Side-chain changes in a minibinder against a DUF7478 protein

The target was a DUF7478 domain-containing protein from Chondromyces crocatus, possibly just one domain of it. Its binding site spanned loops, strands and helices, with many aromatic and aliphatic side chains and several glutamates among them.

Target sequence: MCYSTCTTATDCVEANAPPLFDADNFACNQGRCENLGCKTTAECTATFGSQNFVCAQVPGSSYRACYETCTTAADCVEANAPPLFDADNFACNQGRCENLGCKTTAECTATFGSQNFVCEQVSGETYRACYQTCKAAADCVAPNAPSLFDADNYACDQGRCVETGCNTTAECTSTLKVQNVVCE

The starting design was a minibinder of 64 residues in four helices: QSLKEMVESSNEKIRKRAFKYLYELVIKKGGSEEARKLLKEFYEAIKKSKKDRLKAYKKLIKLI

Computed backbone of the complex, before any changes:
Amino acid sequence: MCYSTCTTATDCVEANAPPLFDADNFACNQGRCENLGCKTTAECTATFGSQNFVCAQVPGSSYRACYETCTTAADCVEANAPPLFDADNFACNQGRCENLGCKTTAECTATFGSQNFVCEQVSGETYRACYQTCKAAADCVAPNAPSLFDADNYACDQGRCVETGCNTTAECTSTLKVQNVVCE
Amino acid sequence: QSLKEMVESSNEKIRKRAFKYLYELVIKKGGSEEARKLLKEFYEAIKKSKKDRLKAYKKLIKLI
Repeated sequence: MCYSTCTTATDCVEANAPPLFDADNFACNQGRCENLGCKTTAECTATFGSQNFVCAQVPGSSYRACYETCTTAADCVEANAPPLFDADNFACNQGRCENLGCKTTAECTATFGSQNFVCEQVSGETYRACYQTCKAAADCVAPNAPSLFDADNYACDQGRCVETGCNTTAECTSTLKVQNVVCE
Repeated sequence: QSLKEMVESSNEKIRKRAFKYLYELVIKKGGSEEARKLLKEFYEAIKKSKKDRLKAYKKLIKLI
């Protein structure tokens, strides 16, 4: 993976960073930037332009995310939303909209505008993801893809595109346009 | 309506909704540098040209 390097959390961000991406949202842990996610609900409401958000811990993680608020799953749905984001794709869990993933391959293909997707359960989870389909790693990338996302950074695993991460620090620096990053 | 159509929209509110949907898909990556940088790039691209928005979008969907 690409990891930003730091001496302090301010090394993890650019000057005048937006509220969800500023120094308060990072820790410098053993010389590496750790993205903590949102710090406050106000960061979420400012970023998304809506009072119907809360900052909450992602279950099973130290990461905090912005969740849209709800009374029922129907509250999570907007008019003309892509098929992956209709009422059947959400649970309203303790007042928070949680996307459960896809139910059908058709939701994936309609949402992303491509027939080269399949809806599959994530291994060891109840969540279902849209996976890009392939016959070889080259099928997973666009012509002239950035170096971090070219064919050397994918595997075609049982007909599904799987990102394998960076191979070199140069892939990280060139694609992410930063110098203080390493591949490990 | 597809996410790409929302990203291409001339309506800033529709583009902000696309950011919300992309954020929901990408937060599964947690605090990764790739997720952070690409989410920030797309967020800043909302007010830029259609070409800039599509460039940021195409990178971001690689994390999904």

All structures and binding outcomes described here were computed from models, not measured. Each variant was made from, and compared with, the best design up to that point, called the parent.

The first variant was L3E/K59V. In the binder's first helix, Leu3 lay against target Pro82, Thr111 and Phe112, while Lys59, in the fourth, sat near the like charge of target Lys177. With these mutations, the target was predicted to find the binder a far looser partner, and they were dropped. The variant could not be placed reliably on the target. A charge in the nonpolar surroundings of Leu3 was a plausible cause, but neither mutation was tested alone.

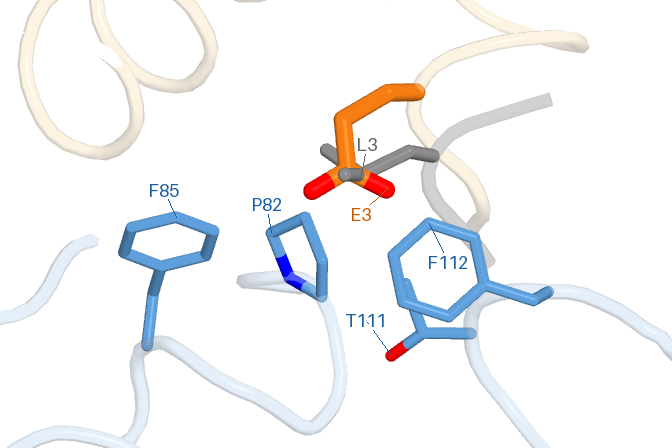
L3E beside target Pro82, Thr111 and Phe112, with the old side chain gray, the new one orange and target residues blue. In every panel, a dashed line is a polar contact in that particular model; the discussion ignores those that don't recur across predictions.

G30R replaced a binder loop glycine that only grazed target Tyr63. Predicted affinity was essentially unaltered, and the parent stayed. The arginine did rest against Tyr63, but the cost of ordering a long, flexible side chain may have offset that contact.

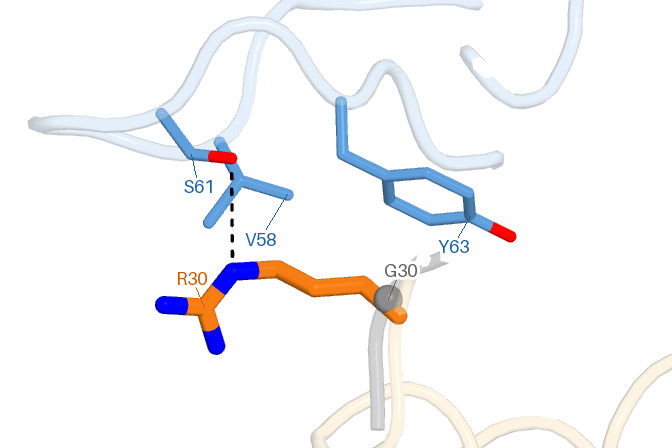
G30R with target Val58, Ser61 and Tyr63.

R36W changed an arginine in the binder's third helix that touched target Phe26 and hydrogen-bonded to the backbone of Cys12. The model suggested that this variant might well bind more tightly, and it became the parent. Trp36 met target Leu20, Phe21, Phe26 and Asn35, while binder Ile27 gained contact with target Tyr63, and binder Lys28 with target Asn99. A broad indole ring probably suited this largely hydrophobic patch better than a charged group did.

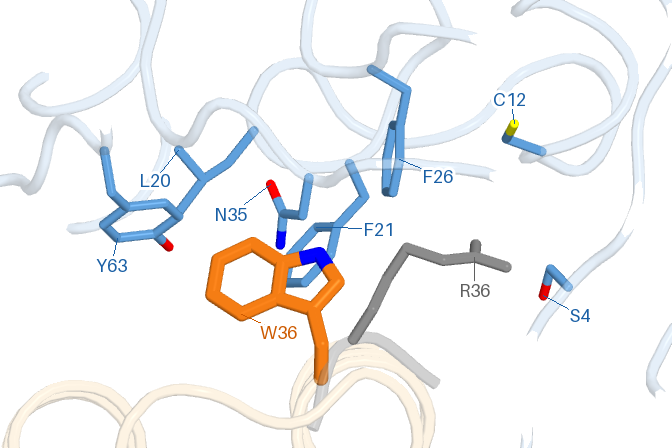
R36W among target Leu20, Phe21, Phe26 and Asn35.

Y21L, in the binder's second helix, replaced a tyrosine resting on target Pro82 and Phe85. The mutation was predicted to be affinity-neutral and was not kept. Leucine reached the same residues, suggesting that this contact did not require an aromatic ring.

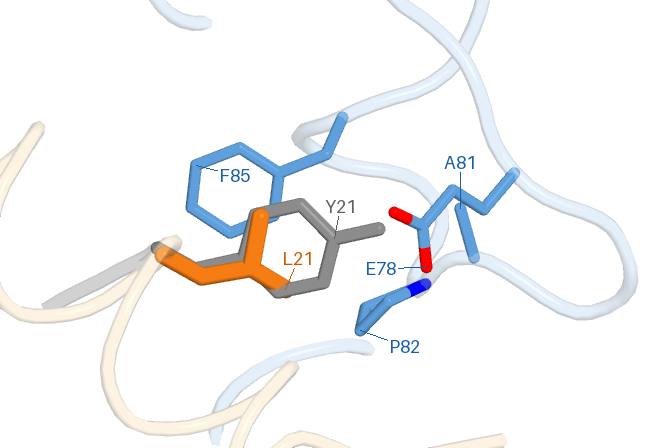
Y21L near target Glu78, Pro82 and Phe85.

R17D/K40H altered binder Arg17, which formed a salt bridge with target Glu78, and binder Lys40, which paired with target Glu14 and touched Phe21. So changed, the binder was expected to be a far looser partner, and the parent was retained. No dependable bound arrangement emerged. Aspartate would likely repel Glu78, and a shorter, mostly uncharged histidine would pair poorly with Glu14, though their effects could not be separated.

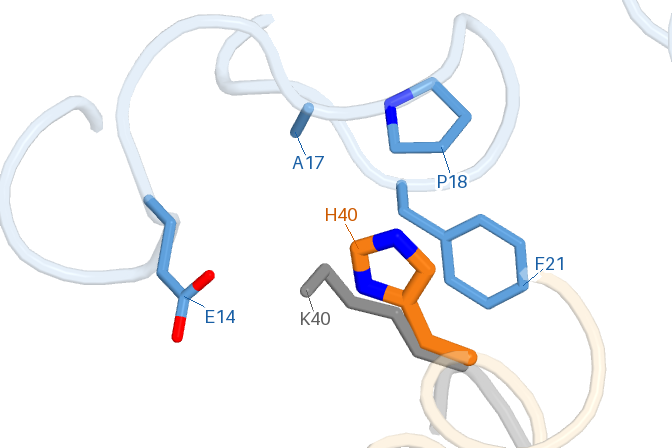
K40H near target Glu14, Pro18 and Phe21, with the variant laid onto the parent's pose.

G31V replaced a binder loop glycine that had no consistent contact with the target. Computed affinity improved, and the mutation was carried forward. Val31 settled against target Tyr63, although binder Tyr23 lost its contact with target Leu20, and binder Glu33 some of its hold on target Ser4. A compact nonpolar group on the tyrosine ring apparently outweighed these losses.

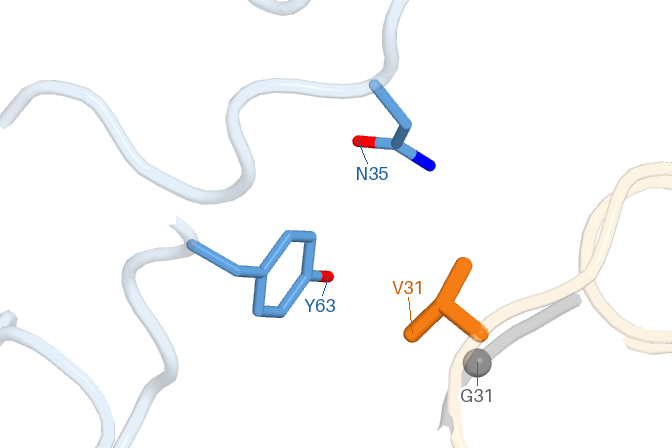
G31V with target Asn35 and Tyr63.

Q1M changed the binder's first residue, which only brushed the target loop from Asn80 to Pro83. By itself, this mutation was expected to leave binding about as tight as the parent's, and it was set aside. Methionine engaged the loop no more than glutamine had, perhaps because chain ends tend to be mobile.

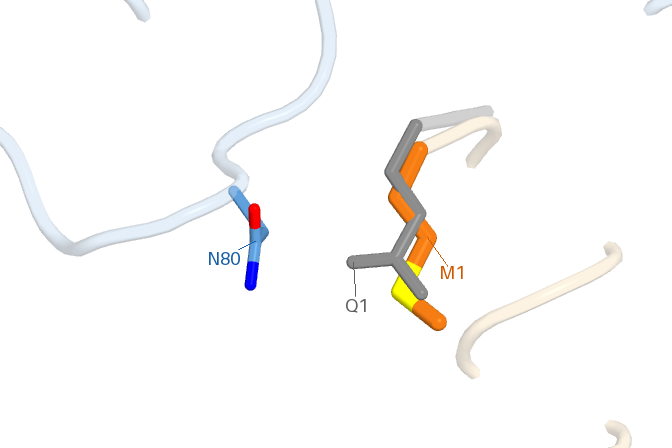
Q1M beside target Asn80.

E33D shortened a glutamate in the binder's third helix that touched target Cys2 and hydrogen-bonded to Ser4. The prediction classed it as affinity-neutral, so the parent stood. Asp33 bonded to the Ser4 backbone and lost the Cys2 contact. Binder Lys37, Leu38 and Lys59 gained contacts with target Ser4, Leu176 and Pro146, respectively, but the exchange seemed to balance out.

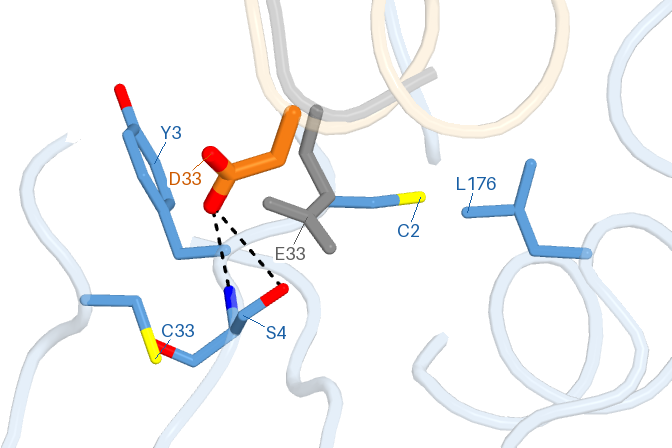
E33D near target Cys2, Tyr3 and Ser4.

E33D/I61R combined that shortening beside target Cys2 and Ser4 with a change at binder Ile61, in the fourth helix, which scarcely reached target Gln132. The pair was predicted to give the target a tighter partner, and both entered the parent. The contacts seen with E33D alone recurred, and Arg61 lay against target Phe112 and Phe117, while binder Lys62 lost a hydrogen bond to target Gln132. Since E33D alone had been neutral, the gain probably depended on arginine, whose long chain and flat, cationic tip can lie along aromatic rings.

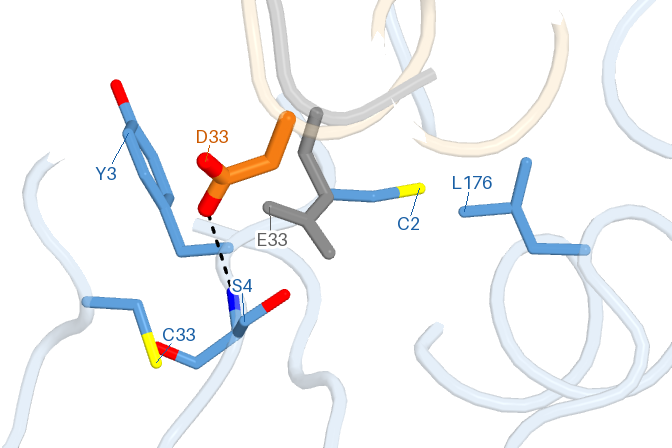
E33D, from the E33D/I61R variant, near target Cys2, Tyr3 and Ser4.

L3Y/W36I enlarged binder Leu3, which touched target Thr111 and Phe112, and shrank binder Trp36, which covered target Leu20, Phe21 and Asn35. Modelled affinity was severely compromised, and the variant was discarded. Tyr3 kept the leucine's contacts and added target Phe85, but Ile36 no longer reached Leu20, and binder Arg61 lost target Phe117. Poorer coverage at position 36, crowding at position 3, or both could have been responsible.

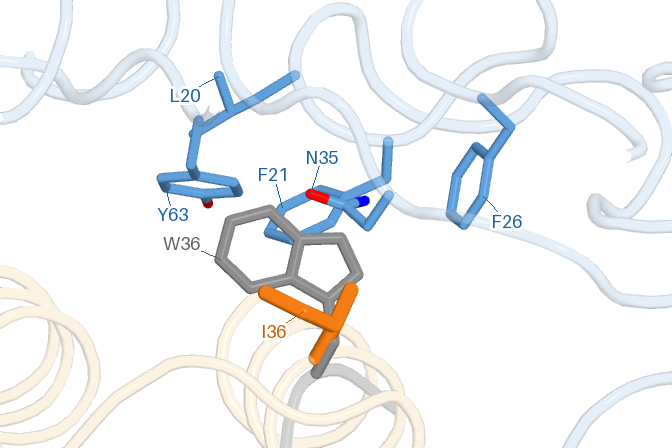
W36I among target Leu20, Phe21, Phe26 and Asn35.

Y23M replaced a tyrosine in the binder's second helix that lay against target Phe48 and Cys66 and hydrogen-bonded to the Cys66 backbone. The model indicated that this variant might well bind less tightly, and the tyrosine stayed. Met23 touched target Leu20 and Phe48 but not Cys66, and binder Ile27 lost target Ala65. Tyrosine probably fitted better because it offered both a rigid ring and a hydroxyl group.

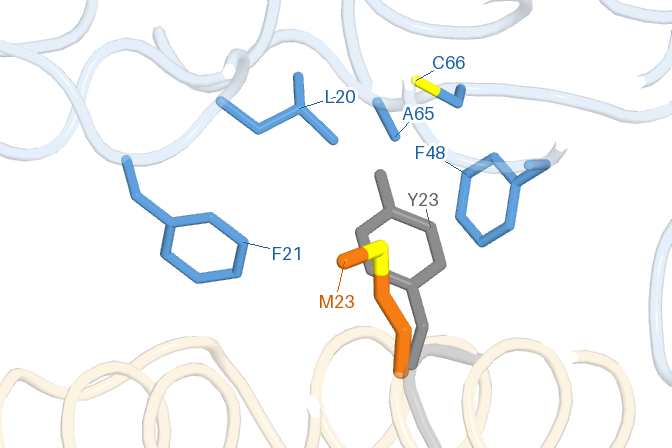
Y23M with target Leu20, Phe48 and Cys66.

Q1M was then tried in the current parent, where Gln1 still only skimmed target Asn80 to Pro83. It was again computed to be affinity-neutral and was left out. Binder Leu3 gained contact with target Pro82, but the methionine itself remained at the margin of the interface.

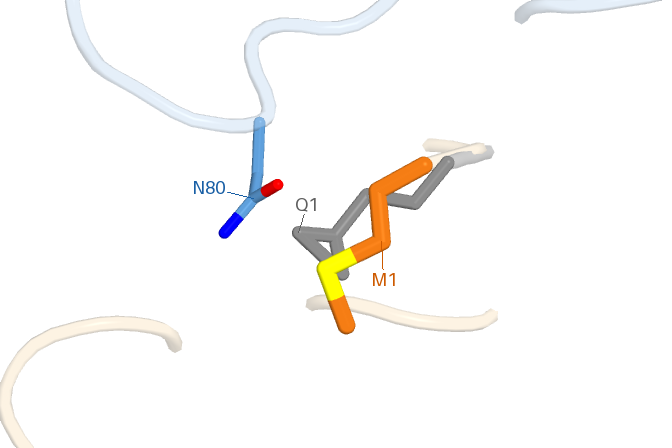
Q1M next to target Asn80.

Y21E/K62E changed binder Tyr21, on target Pro82 and Phe85, and binder Lys62, which touched target Phe149 and bonded to the Cys140 backbone. These mutations were predicted to make the binder a looser partner and were not adopted. Glu21 kept the tyrosine's neighbors but sat close to negatively charged target Glu78. Glu62 traded the Cys140 bond for bonds to target Tyr154, and binder Ile27, Lys59 and Arg61 each lost some packing. Charge repulsion at position 21 would fit the earlier tolerance of leucine there, but it was not isolated as the cause.

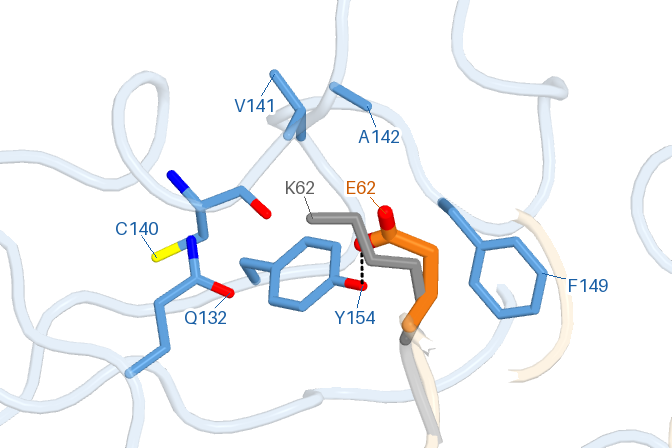
K62E near target Cys140, Phe149 and Tyr154.

E24I/K37I replaced binder Glu24, in the second helix near the like charge of target Glu68, and binder Lys37, in the third, which bonded to target Ser4 and lay along Leu176 and Val178. Predicted affinity improved, and this variant became the parent. Ile24 nestled against target Phe85, Phe90 and Asn99, while Ile37 gave up the Ser4 bond but kept the nonpolar contacts. Hydrogen bonds also returned between binder Tyr21 and target Glu78, and between binder Lys62 and target Gln132. Less repulsion and a better hydrophobic match were likely reasons, though the credit belonged to the pair.

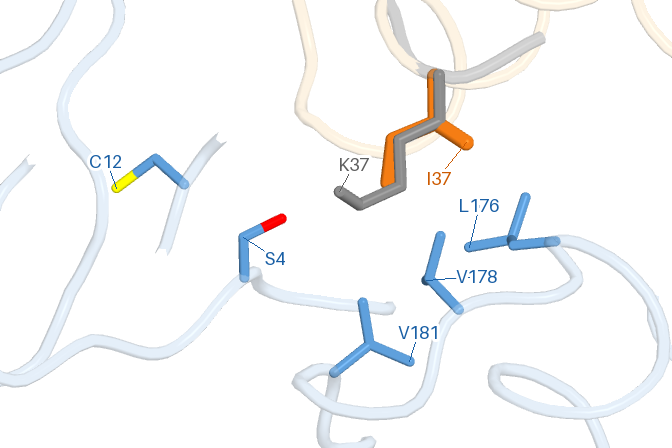
K37I with target Ser4, Leu176 and Val178.

K28L changed a lysine in the binder's second helix that touched target Asn99, Leu100 and Tyr127, with hydrogen bonds to Asn99 and Tyr127. Taken alone, it gave a variant expected to bind about as tightly as the parent, which was retained. Leu28 kept only the packing with Tyr127, and binder Glu34 gained contact with target Met1. The contacts did not explain why the losses mattered so little.

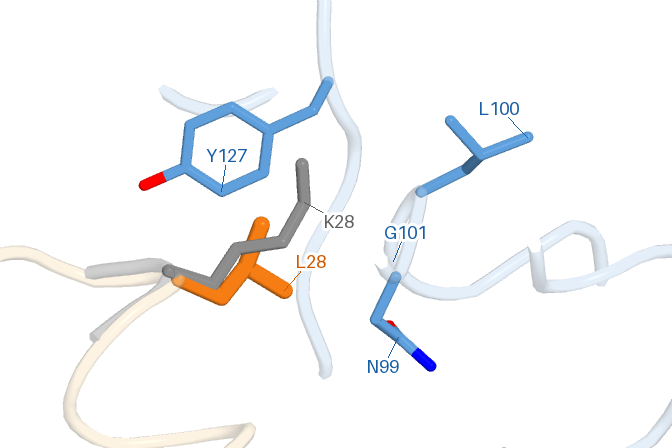
K28L beside target Asn99, Leu100 and Tyr127.

I14V/K28L replaced the same lysine and also trimmed binder Ile14, a second-helix residue with no lasting target contact. The combination was modelled as affinity-neutral and was not kept. Val14 made no regular contact either, and Leu28 touched target Tyr127 and kept a backbone hydrogen bond to it. Target Glu163 lost its salt bridge with binder Lys29 and lay near binder Glu34, apparently at little cost.

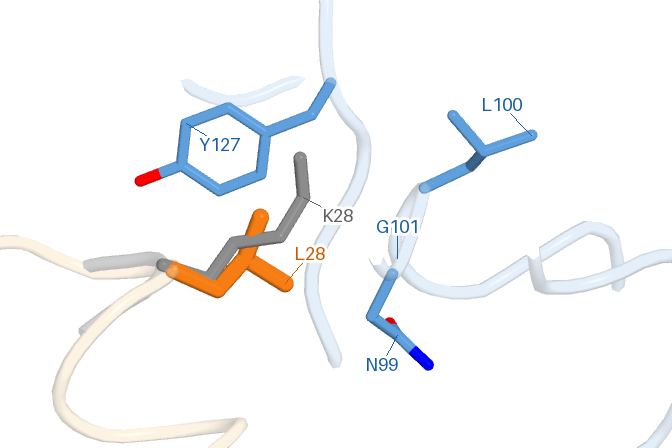
K28L, from the I14V/K28L variant, beside target Asn99, Leu100 and Tyr127.

The best design overall carried E24I/G31V/E33D/R36W/K37I/I61R. Its interface was modelled with confidence, and it was predicted to bind far better than the starting design.

Final sequence: QSLKEMVESSNEKIRKRAFKYLYILVIKKGVSDEAWILLKEFYEAIKKSKKDRLKAYKKLRKLI

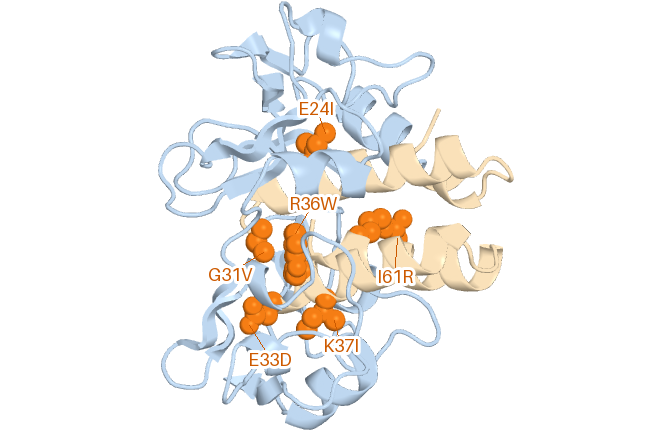
The final complex, with the target pale blue, the binder pale orange and side chains that differ from the start as orange spheres.

For this target, the predictions favored covering nonpolar surfaces with well-matched side chains. On the binder, that meant tryptophan at position 36 over target Leu20 and Phe21, a compact hydrophobe at 31 against target Tyr63, and a hydrogen-bonding tyrosine at 23 by target Phe48 and Cys66. Isoleucines at 24 and 37 were favored as a pair, as was arginine at 61, near target Phe112, in the presence of binder Asp33. Binder position 21 accepted tyrosine or leucine, and the mutations tried at 1, 14, 28, 30 and 33 made little difference.

On the less certain evidence of paired mutations, the predictions also favored keeping binder Leu3 on target Thr111 and Phe112, and positive charges at binder positions 17 and 40 opposite target Glu78 and Glu14. They argued against shrinking the side chain at 36 and against placing acidic residues at 3, 17 or 21, where they would meet nonpolar surface or the target's own negative charge.